Client: A phenylalanine near the tail of my target, an ANTAR domain-containing protein from Verrucomicrobiota, meets several aromatic rings of my helical minibinder.

The target: MTELEQLTALCARLGAEPAQAATMAAQLLKRAEQLAADRQIPRTEALAYLLNLVVQGRNGEVPPAFRPPSPEGGDKRG

The starting binder: SLLEIIEFGYEGLKKGDIDFVADFLIWLAARLINIVPELRKEKRKRLKELAKEFMEAMKNDDPKKAFKAAMKFAKEYEKIMSQ

Consultant: That is the target's Phe66. All structures and outcomes here are computed, and no binder has been made or tested.

Client: Take phenylalanine 8 to serine, phenylalanine 24 to aspartate, tryptophan 27 to asparagine and arginine 31 to serine. The three rings touch the target's Phe66, and the arginine hydrogen-bonds to its Gly57 backbone. Does this mutant lose affinity?

Consultant: Yes, a large predicted loss. No reliable binding arrangement emerges, probably because so much hydrophobic surface goes, though no single mutation can be blamed.

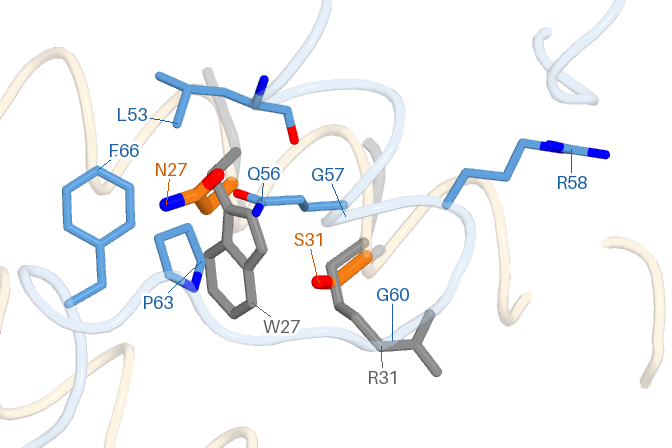
Tryptophan 27 to asparagine and arginine 31 to serine, overlaid on the starting pose near target Gly57 and Phe66, with old side chains gray, new ones orange and target residues blue. The close-ups each come from a single predicted structure, whose polar contacts are dashed; the text follows the consensus of the predictions, so the two can differ.

Client: Alanine 51 grazes the target's Gln20. Would alanine 51 to tyrosine bind better or worse?

Consultant: Worse, as modelled. The ring rests on Gln20, but binder Ile33 trades that residue for target Gly15, and binder Arg31 loses its backbone hydrogen bond. The bulk may shift the fit.

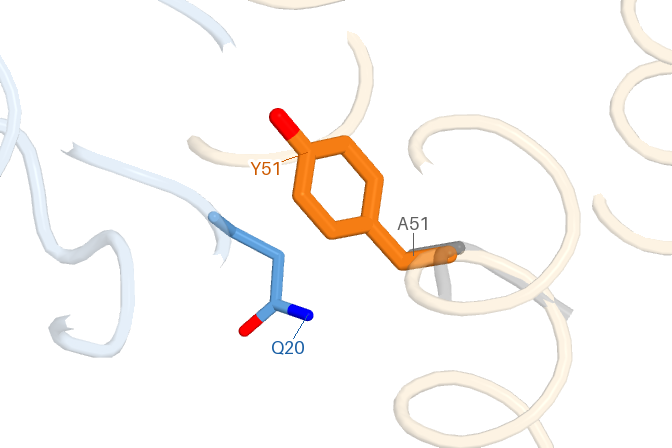
Alanine 51 to tyrosine, beside target Gln20.

Client: Aspartate 19 forms a salt bridge with the target's Arg31, near its Asp38. With aspartate 19 to glycine, is the binder stronger or weaker?

Consultant: Predicted stronger, so this becomes the current lead. A backbone hydrogen bond replaces the bridge, and relief of repulsion from Asp38 probably helps.

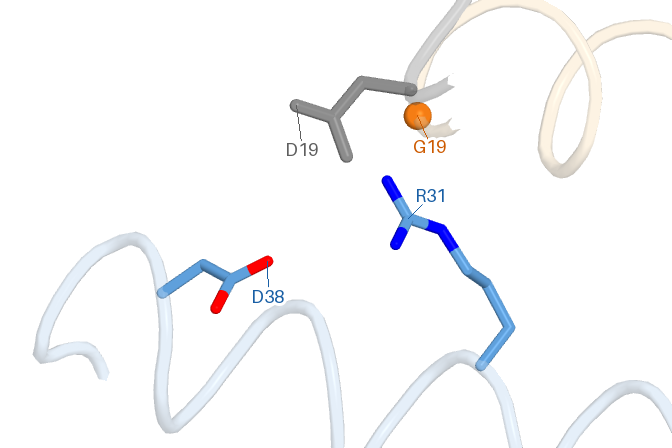
Aspartate 19 to glycine, with target Arg31 and Asp38.

Client: Isoleucine 26 lies against the target's Leu28 and Arg31. Is isoleucine 26 to glutamate expected to enhance or reduce affinity?

Consultant: Expected to reduce it sharply. Of those two contacts only Leu28 remains, and others go, including binder Asp61's salt bridge to target Lys30. Burying a charge beside leucine is probably costly.

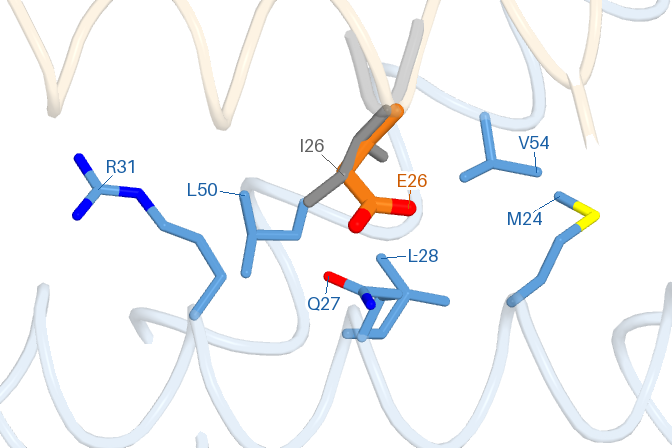
Isoleucine 26 to glutamate, near target Leu28 and Arg31.

Client: Does glycine 19 to glutamate, at that backbone bond to the target's Arg31, improve binding, or is it a liability?

Consultant: A predicted liability. The salt bridge returns, but so does a negative charge near Asp38. Both acids trail glycine, suggesting the bridge doesn't repay the repulsion.

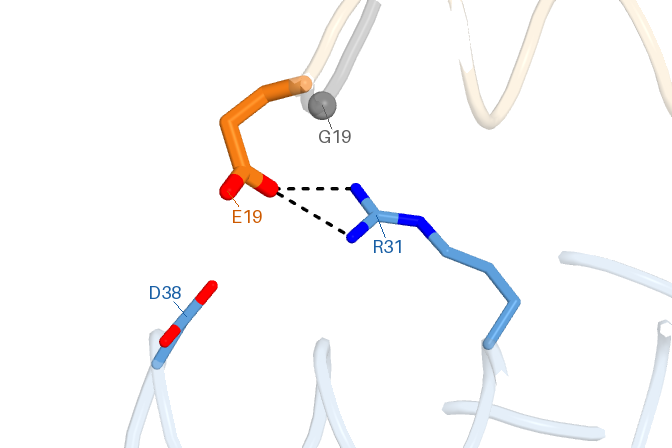
Glycine 19 to glutamate, with target Arg31 and Asp38.

Client: Consider aspartate 23 to leucine, isoleucine 26 to tryptophan, alanine 30 to leucine and methionine 58 to glutamate. Their target partners include Arg31 and Tyr49, Leu28, Val54, and Gln27, respectively. Is affinity lost?

Consultant: Yes, heavily, in the prediction. The mutant finds no dependable placement. Lost polar bonds and crowding could both contribute.

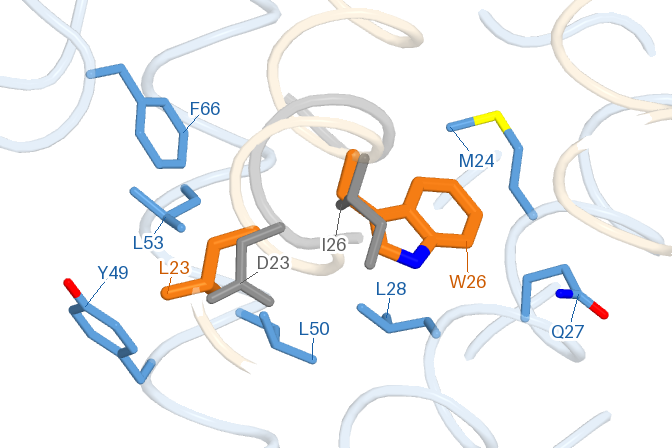
Aspartate 23 to leucine and isoleucine 26 to tryptophan, near target Leu28, Tyr49 and Leu53.

Client: I'm deciding whether to order arginine 31 to glutamine. That binder arginine bonds to the target's Gly57 backbone and lies along Gly57 and Gly60. Better or worse than the current lead?

Consultant: Much worse; predicted binding plunges. Glutamine touches Gly57 but loses the bond and Gly60, presumably lacking the reach. A new bond from binder Asn34 to the target's Arg58 backbone doesn't compensate.

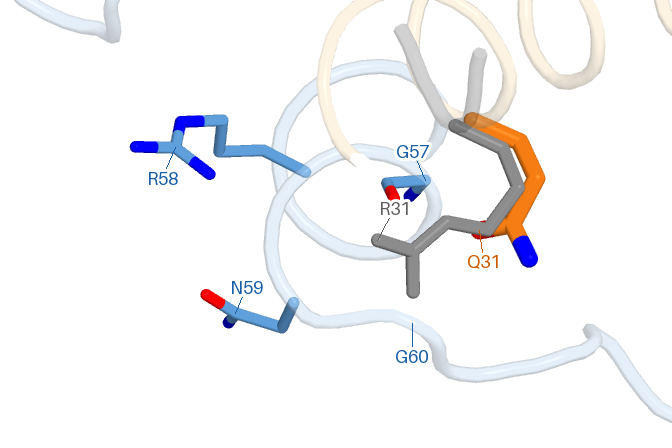
Arginine 31 to glutamine, beside target Gly57 and Gly60.

Client: Methionine 55 covers the target's Gln20 and Thr23. Would you call methionine 55 to phenylalanine stronger or weaker?

Consultant: Weaker, by computation. The ring additionally reaches target Met24, but binder Ile33 loses Gln20. The two side chains may compete for room.

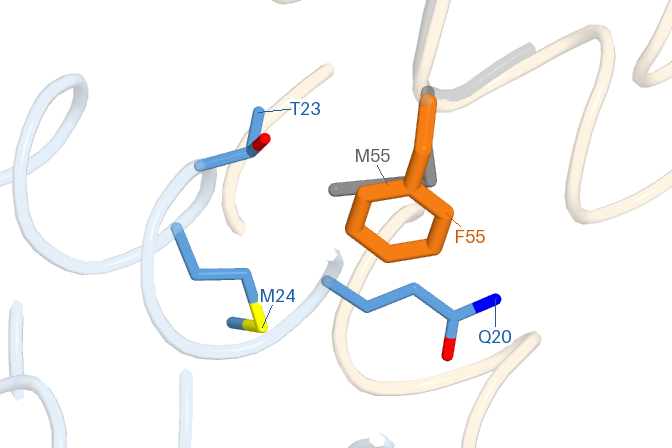
Methionine 55 to phenylalanine, with target Gln20, Thr23 and Met24.

Client: Aspartate 61, in a binder loop, pairs with the target's Lys30. Should aspartate 61 to asparagine enhance or reduce affinity?

Consultant: Expected to do neither, so the current lead stands. Asparagine only brushes Lys30, suggesting this salt bridge is worth little.

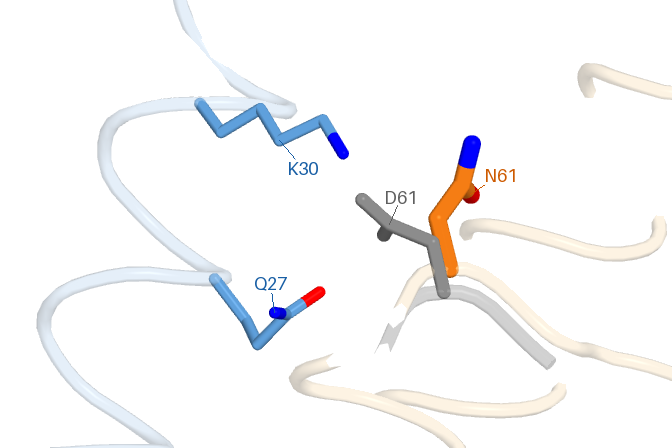
Asparagine in place of aspartate 61, near target Gln27 and Lys30.

Client: Now phenylalanine 8 to tyrosine, phenylalanine 20 to tryptophan, isoleucine 26 to valine and lysine 48 to methionine. On the target, both rings touch Phe66, the isoleucine meets Leu28 and Arg31, and the lysine skims Glu17. Improvement or liability?

Consultant: A liability, as modelled. Tyr8 keeps its contacts and Trp20 adds a bond to the target's Ala65 backbone, but Val26 loses Arg31 and Met48 has no lasting partner. Thinner packing at 26 is one possible cause.

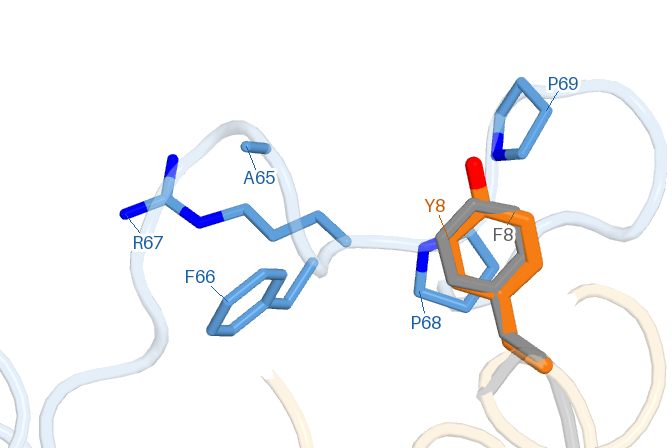
Phenylalanine 8 to tyrosine, along target Phe66 through Pro69.

Client: Glutamate 4 hardly reaches the target's Pro68. Does glutamate 4 to arginine lose affinity?

Consultant: No, it gains predicted affinity and becomes the current lead. Arginine settles against Pro68, its long side chain probably covering the proline ring better.

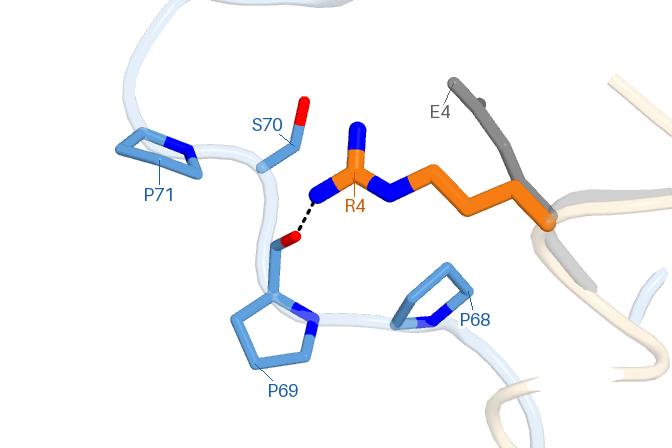
Glutamate 4 to arginine, near target Pro68 and Pro69.

Client: Isoleucine 5 touches the target's Val62 and Pro68. Does isoleucine 5 to methionine bind better or worse?

Consultant: Worse; computed binding drops. Both contacts persist, so they don't explain it.

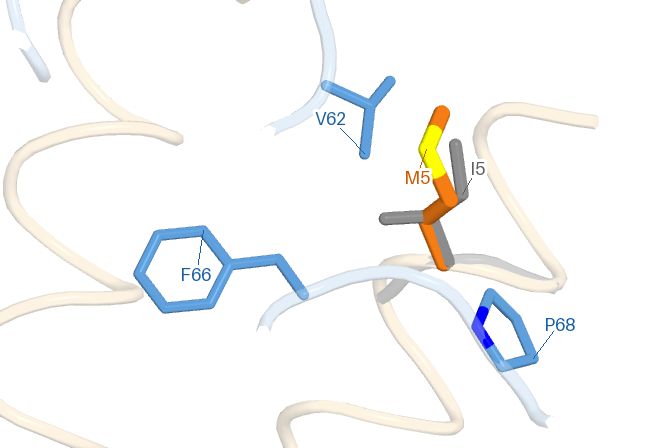
Isoleucine 5 to methionine, with target Val62 and Pro68.

Client: Take alanine 22 to arginine, phenylalanine 24 to leucine, alanine 30 to isoleucine and arginine 31 to threonine. They meet the target's Arg31, Phe66, Val54 and Gly57, respectively. Stronger or weaker?

Consultant: Predicted far weaker. Arg22 and Leu24 keep their partners and Ile30 adds target Met24 and Arg58, but Thr31 loses the backbone bond. That echoes the glutamine mutant, though the other mutations may share the blame.

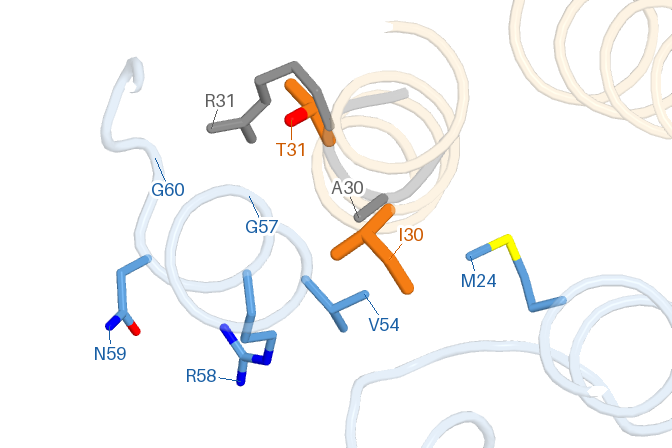
Alanine 30 to isoleucine and arginine 31 to threonine, near target Val54, Gly57 and Gly60.

Client: Is phenylalanine 24 to tryptophan, against the target's Phe66, expected to be enhancing or reducing?

Consultant: Expected to be strongly reducing. Tryptophan still meets Phe66, but binder Asp23 loses target Leu53. The larger ring may not fit.

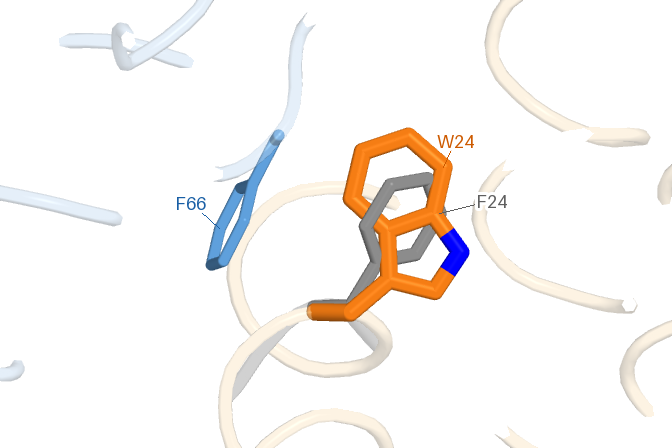
Phenylalanine 24 to tryptophan, against target Phe66.

Client: Phenylalanine 8 spans the target's Phe66 through Pro69. Does phenylalanine 8 to tyrosine alone help or hurt?

Consultant: Neither; it is predicted neutral and isn't kept. The contacts hold, so the earlier combination's decline likely came from its other mutations.

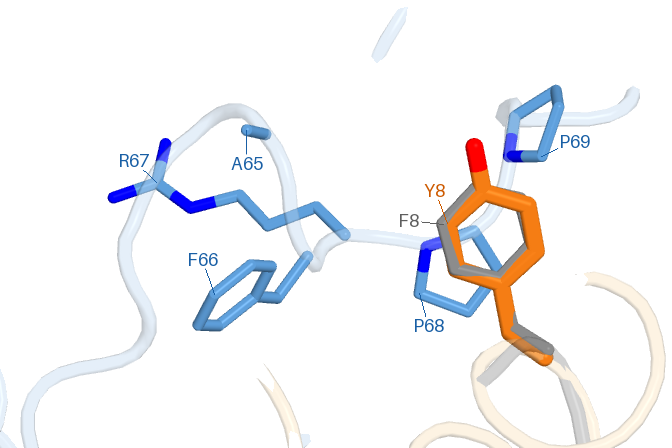
Phenylalanine 8 to tyrosine, beside target Phe66, Arg67, Pro68 and Pro69.

Client: Consider isoleucine 33 to valine, leucine 39 to valine, methionine 55 to phenylalanine and methionine 58 to arginine. On the target, Ile33 touches Ala16 and Gln20, Leu39 nothing steadily, Met55 Gln20 and Thr23, and Met58 Gln27. Is affinity lost?

Consultant: No, predicted affinity rises, and all four are kept. Val33 retains only Ala16, Val39 stays uninvolved, Phe55 adds Met24, and Arg58 preserves the packing and backbone bond with Gln27. Some contacts go, including binder Gly19's hydrogen bond. Phe55 hurt alone, so perhaps the smaller Val33 makes room, but no mutation can be credited individually.

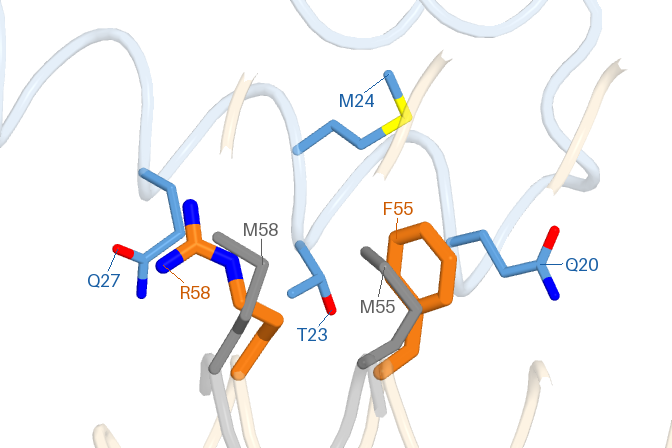
Methionine 55 to phenylalanine and methionine 58 to arginine, with target Gln20, Thr23, Met24 and Gln27.

Client: Which design is best overall?

Consultant: That mutant, which also carries Arg4 and Gly19. It is predicted to bind far better than the start.

Its sequence: SLLRIIEFGYEGLKKGDIGFVADFLIWLAARLVNIVPEVRKEKRKRLKELAKEFFEARKNDDPKKAFKAAMKFAKEYEKIMSQ

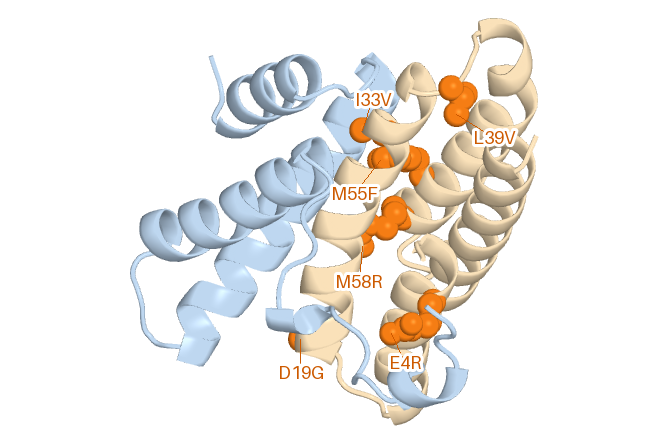
The final complex, target pale blue and binder pale orange, with side chains that differ from the start as orange spheres.

Client: So what does this target want?

Consultant: The predictions favor aromatic cover for its Phe66, from binder Phe20, Phe24, Trp27 and either phenylalanine or tyrosine at 8, with Arg4 and Ile5 against its Pro68. They favor binder Arg31 bonding to the Gly57 backbone and Ile26 against target Leu28. Binder Asp23, paired with target Arg31 and Tyr49, and little Ala30 seem worth keeping, though neither was changed alone. Glycine suits position 19, while Phe55 is favored only alongside its companion mutations. Avoid acids at 19 and 26, shorter replacements at 31, methionine at 5, and extra bulk at 24 or 51.